Antibody variants against a YebG family protein

The target was a YebG family protein from the Alteromonas/Salinimonas group: MAITVQYVVTHKEVEKLVTTDKKAADQYDKMLDTADNLAGFMAAMGVKMEEAHMEELSIMLAKNKEKVNKLLKGTSLDSVLEDSSAEVVKLKAGNEN

The starting antibody Fv, with heavy (HC) and light (LC) chains each numbered sequentially, was: VH: EVKLLESGPGLVAPSESLSITCTISGFLLTNYAISWIRQPPGKGLEWLGVIGVSGITVFNSLFKSRLSITRDNSKSQVFLEMDSLQTDDTAMYYCAKGEYLFKMDYWGQGTSVTVSS VL: EIVMTQSPKFMSTSIGDRVNITCKATQNVGLYVTWYQQKPGQSPQALIFLTRNRHTGVPARFTGSGSGTDFTLTINNVKSEDLADYFCLQTYSDEPTFGSGTKLEIK

Every structure and binding outcome here was computed, and none was measured.

Round 1 put phenylalanine in place of HC Asn31, and predicted binding was greatly enhanced. In CDR-H1, asparagine had rested against target Lys63 and hydrogen-bonded to it through the backbone. Phenylalanine kept both contacts and added target Tyr28 and Met31. Covering this greasy helical patch probably outweighed the hydrogen bonds to target Lys16 lost as the binder shifted. This variant became the running best.

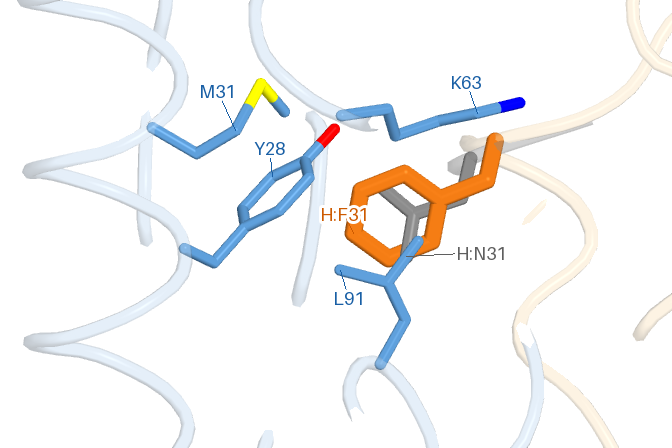
Phenylalanine (orange) in place of HC Asn31 (gray), with target Tyr28, Met31 and Lys63 (blue). In every panel, a dashed line is a polar contact in that particular model; the text follows the consensus of the predictions, so the two can differ.

In round 2, leucine in place of HC Ser54 and arginine in place of HC Ile56 appeared to leave the modeled antibody worse at binding. Arginine formed salt bridges with target Glu51 and Glu55, but both CDR-H2 positions lost hold of target Glu56. Neither swap was kept.

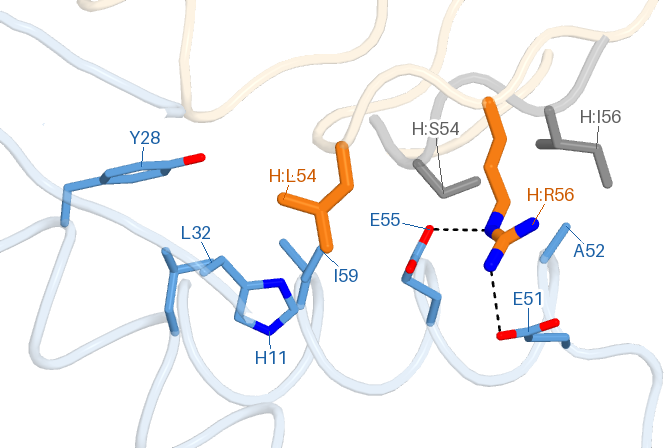
Leucine and arginine in place of HC Ser54 and Ile56, with target Glu51, Glu55 and Ile59.

Round 3 tried leucine in place of HC Ser54 alone, and the prediction was weaker binding than the running best. Leucine reached target Ile59 but could not reproduce serine's side-chain hydrogen bond to target Glu56, which suggested that a small hydroxyl suited this acidic spot. Serine stayed.

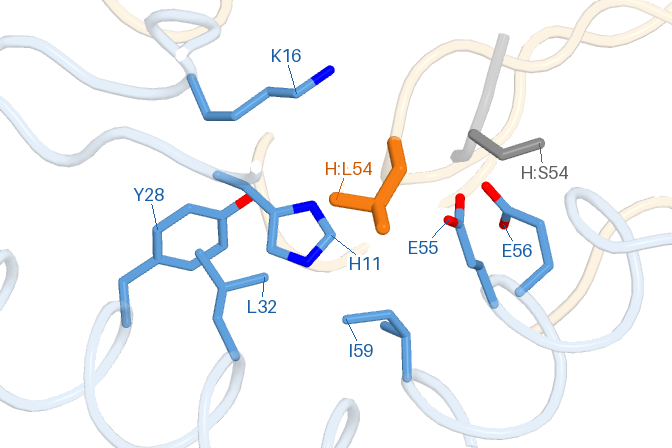
Leucine in place of HC Ser54, with target Lys16, Glu55, Glu56 and Ile59.

The modeled complex in round 4 suggested that glycine in place of HC Tyr100 loosened binding. This CDR-H3 tyrosine had lain across target Glu56, Leu57 and Met60, whereas glycine made no lasting contact. Lost packing or a more flexible loop may have been the cost in this design, and the swap was dropped.

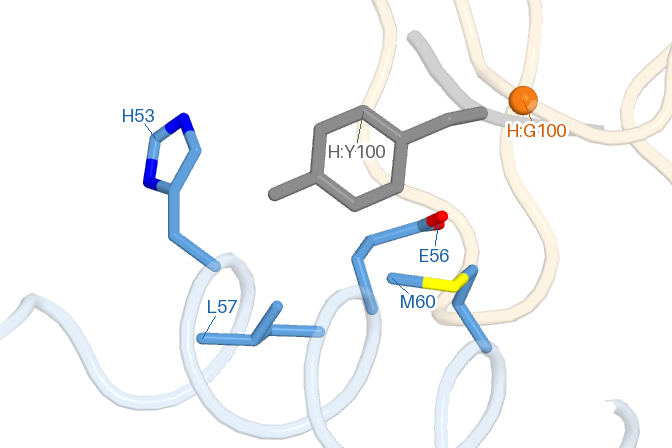
Glycine in place of HC Tyr100, with target Glu56, Leu57 and Met60.

Round 5 put histidine in place of HC Glu99 and tyrosine in place of LC Thr56, and predicted binding was sharply diminished. The CDR-H3 glutamate had formed a salt bridge with target Lys63, and the CDR-L2 threonine a hydrogen bond with target Ser84. The variant could not be placed reliably on the target, so its contacts were unknown. Both swaps were discarded.

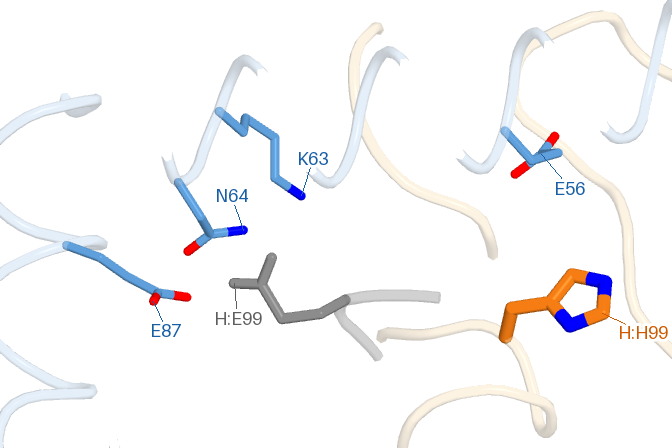
Histidine in place of HC Glu99, laid onto the earlier design's pose, with target Lys63 and Asn64.

In round 6, tyrosine in place of HC Glu99 appeared to leave the modeled antibody far worse at binding. Again no dependable structure emerged. Tyrosine, like histidine, removed the negative charge facing target Lys63, so the salt bridge was probably important. Glutamate was retained.

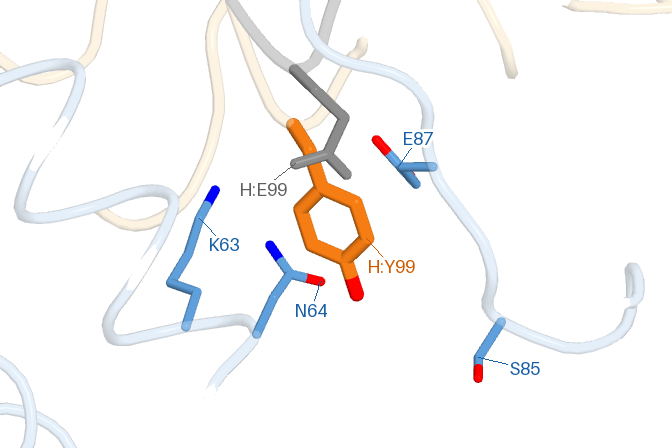
Tyrosine in place of HC Glu99, with target Lys63 and Asn64.

For round 7, with threonine in place of HC Val53, the prediction was weaker binding. Threonine, similar in shape but more polar, added a hydrogen bond to target Glu56 and gave up valine's contact with target Ile59. That hydrophobic contact may have been worth more, since a hydroxyl must shed water to bond at an interface. Valine stayed.

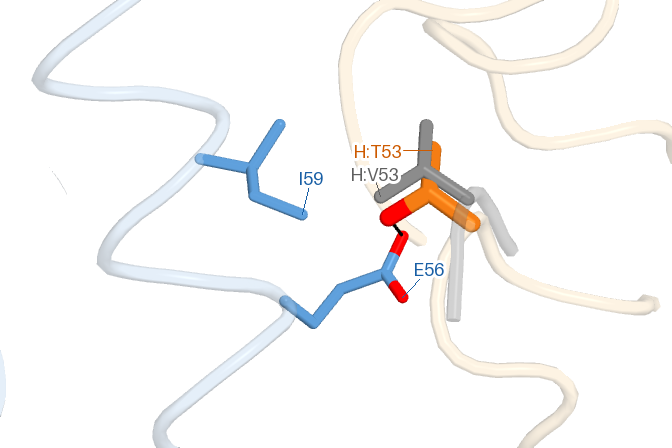
Threonine in place of HC Val53, with target Glu56 and Ile59.

Modeling in round 8 suggested that serine in place of HC Leu101 greatly loosened binding. Leucine had pressed against target Glu56, and the serine variant found no convincing placement. Leucine's bulk may have supported the interface or the shape of CDR-H3, and it was kept.

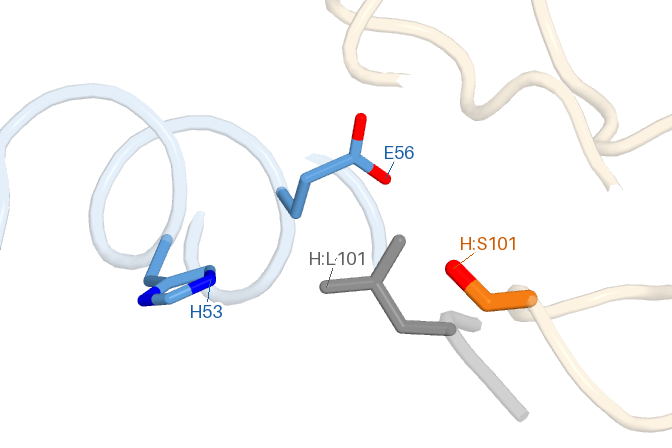
Serine in place of HC Leu101, with target His53 and Glu56.

Round 9 put tryptophan in place of HC Thr30, and predicted binding was roughly preserved. Tryptophan still touched target Tyr28 but traded threonine's hydrogen bond to it for contact with target Leu17. The extra bulk brought no evident net gain, and the running best stood.

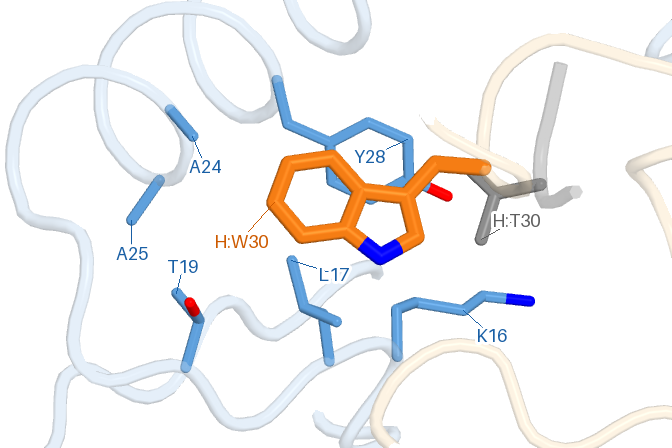
Tryptophan in place of HC Thr30, with target Leu17 and Tyr28.

In round 10, valine in place of HC Ile56 appeared to leave the modeled antibody neither clearly better nor worse at binding. The shorter side chain held on to target Ala52 and Glu56 and lost target His53, a contact that seemed dispensable here. The swap was not carried forward.

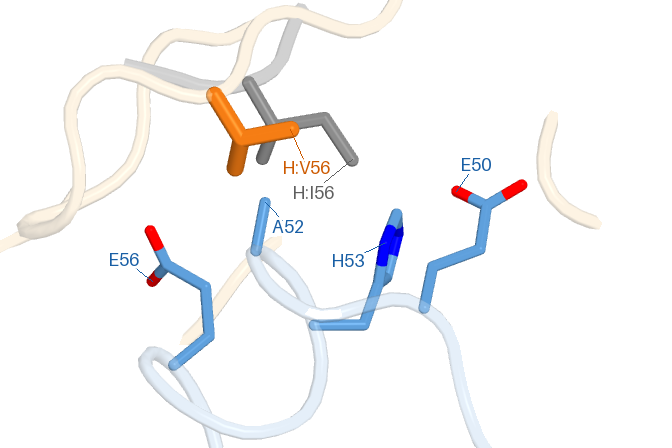
Valine in place of HC Ile56, with target Ala52, His53 and Glu56.

Round 11 tried proline in place of HC Gly52, and the prediction was weaker binding. Glycine had only grazed target Glu56, while proline sat against it. However, the binder shifted, gaining contacts with target Lys16 and Tyr28 and losing others with target His53, Glu55 and Lys63. The rigid ring may have distorted CDR-H2, and glycine stayed.

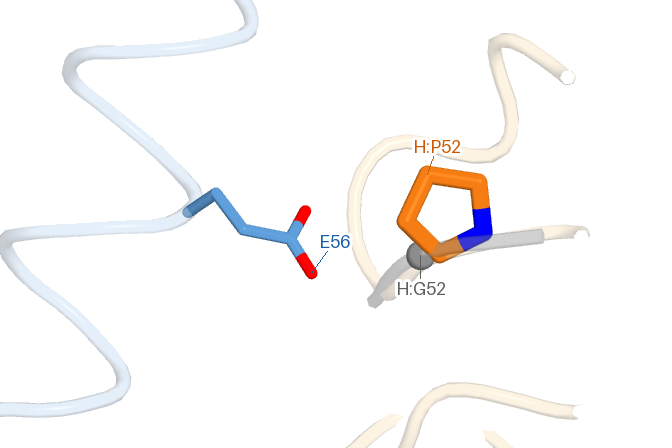
Proline in place of HC Gly52, with target Glu56.

Modeling in round 12 suggested that aspartate in place of HC Phe31, with threonine in place of HC Val53, greatly loosened binding. No trustworthy complex was obtained. Threonine alone had cost less, so exchanging the ring for a charge beside target Tyr28 and Met31 probably added to the damage. Neither swap was kept.

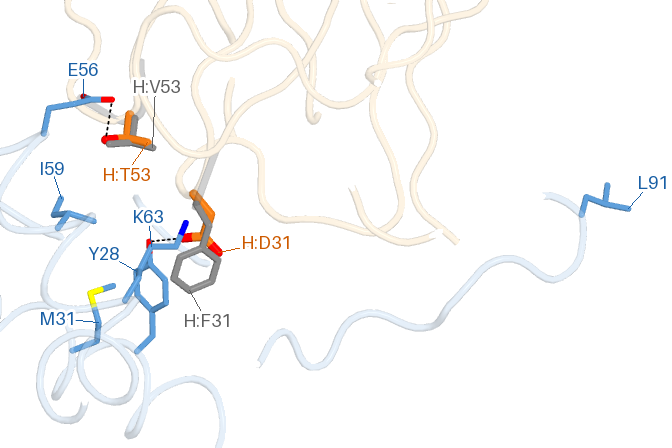
Aspartate and threonine in place of HC Phe31 and Val53, with target Tyr28, Met31 and Ile59.

Round 13 put alanine in place of HC Thr30, and predicted binding was enhanced. Alanine still touched target Tyr28, without the hydrogen bond. As the binder resettled, HC Phe31 reached target Gln27 and HC Val53 stopped packing against target Glu56. The new fit may have helped, though the contacts did not clearly explain the gain. This variant became the running best.

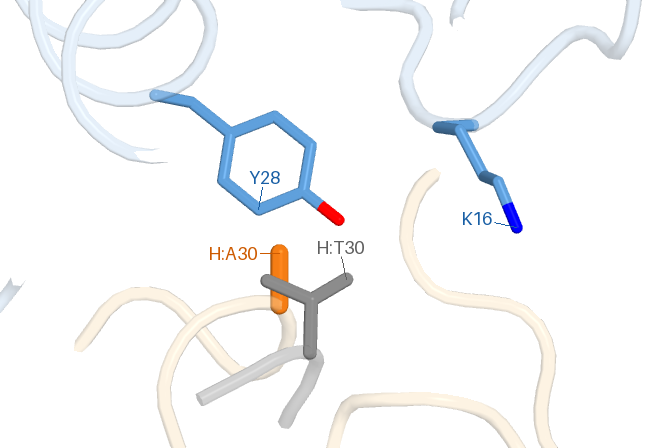
Alanine in place of HC Thr30, with target Lys16 and Tyr28.

In round 14, tyrosine in place of HC Ile56 and phenylalanine in place of HC Val58 appeared to leave the modeled antibody better at binding. Isoleucine had touched target Ala52, His53 and Glu56; tyrosine lay along target Glu51, Ala52 and Glu55 and hydrogen-bonded to Glu51. Phenylalanine covered target Ala52 and His53, where valine had made no stable contact.

The light chain also gained hydrogen bonds to target His53 and Ser85, although it lost target Leu81 and brought LC Asp94 near the like charge of target Glu50. Broader coverage of the helix plausibly helped, but neither swap could be credited alone. Both entered the running best.

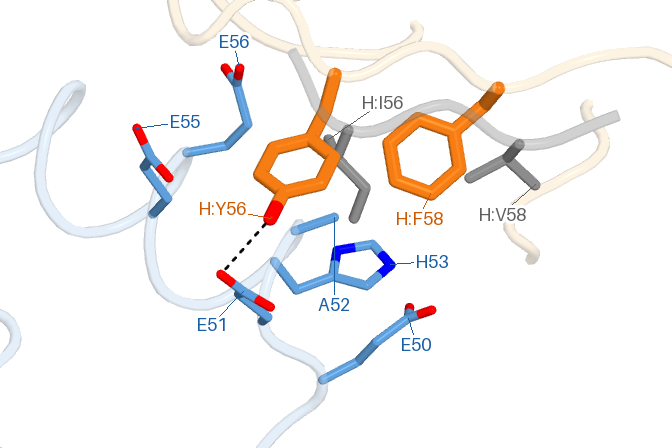
Tyrosine and phenylalanine in place of HC Ile56 and Val58, with target Glu51, Ala52, His53 and Glu55.

For round 15, with isoleucine in place of HC Val53 and tyrosine in place of HC Phe58, the prediction was weaker binding. Isoleucine reproduced valine's contacts. Tyrosine gained hydrogen bonds to target Glu50 and His53 but left target Ala52, and HC Glu99 lost a hydrogen bond to target Asn64. Which swap was responsible remained unclear, and both were dropped.

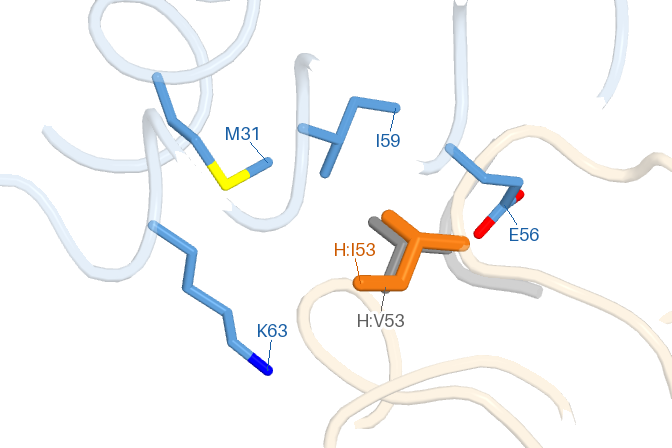
Isoleucine in place of HC Val53, with target Glu56 and Ile59.

The modeled complex in round 16 suggested that alanine in place of HC Tyr100 did not appreciably change binding. The ring's contacts with target Glu56, Leu57 and Met60 vanished, along with some elsewhere, so the contacts did not account for this tolerance. The running best kept tyrosine.

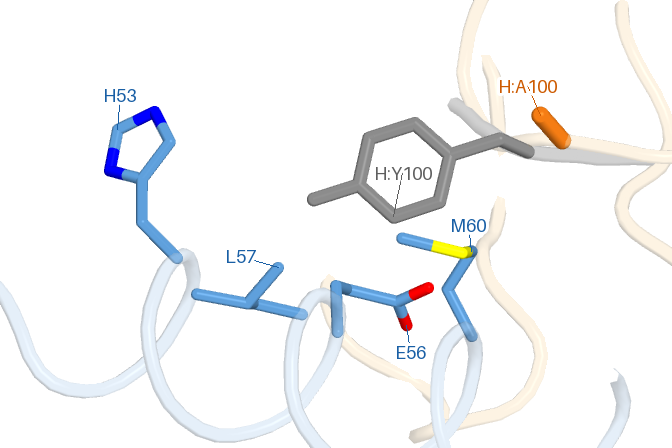
Alanine in place of HC Tyr100, with target Glu56, Leu57 and Met60.

Round 17 put arginine in place of HC Tyr56 and glycine in place of HC Tyr100, and predicted binding was roughly preserved. Arginine replaced the hydrogen bond to target Glu51 with salt bridges to target Glu51 and Glu55, while glycine again lost the ring's contacts. Either the charge pairing compensated or this design depended less on HC Tyr100 than the one in round 4. Neither swap was adopted.

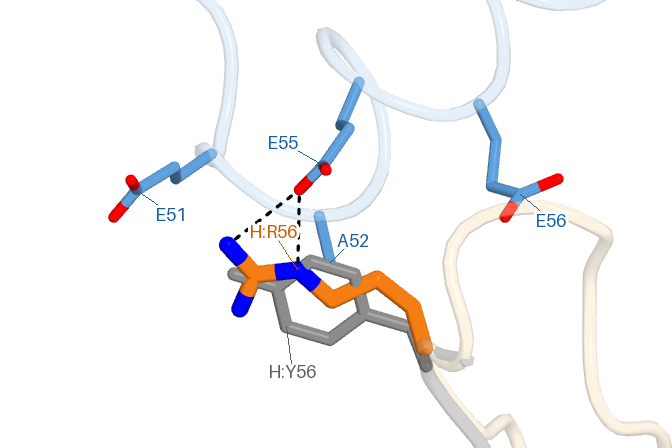
Arginine in place of HC Tyr56, with target Glu51, Ala52 and Glu55.

The best design overall came from round 14 and carried HC Ala30, Phe31, Tyr56 and Phe58. It had a confidently modeled interface and was predicted to bind far better than the start: VH: EVKLLESGPGLVAPSESLSITCTISGFLLAFYAISWIRQPPGKGLEWLGVIGVSGYTFFNSLFKSRLSITRDNSKSQVFLEMDSLQTDDTAMYYCAKGEYLFKMDYWGQGTSVTVSS VL: EIVMTQSPKFMSTSIGDRVNITCKATQNVGLYVTWYQQKPGQSPQALIFLTRNRHTGVPARFTGSGSGTDFTLTINNVKSEDLADYFCLQTYSDEPTFGSGTKLEIK

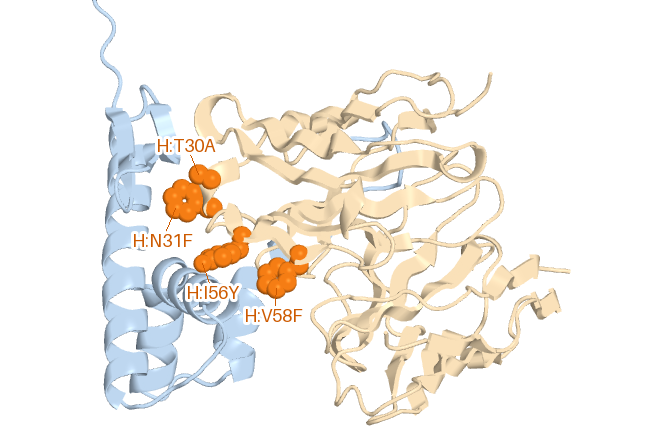
The whole final complex, with the target pale blue, the binder pale orange and side chains that differ from the start as orange spheres.

Against this target, the predictions favored a heavy chain that covered helical surfaces with rings while keeping key polar contacts. They preferred phenylalanine at HC 31, against target Tyr28 and Met31, and an aromatic pair at HC 56 and 58, along target Glu51 to Glu55. They also favored an acid at HC 99 facing target Lys63, a small hydroxyl at HC 54 and leucine's bulk at HC 101 beside target Glu56, and nonpolar valine at HC 53 against target Ile59. Alanine did best of the residues tried at HC 30, while the ring at HC 100 seemed dispensable in the later design.

The changes to avoid, by these predictions, were chiefly removing the charge at HC 99, shrinking HC 101 to serine and, probably, placing an acid at HC 31. Proline at HC 52, threonine at HC 53 and leucine at HC 54 also weakened predicted binding, even though each made a new contact of its own.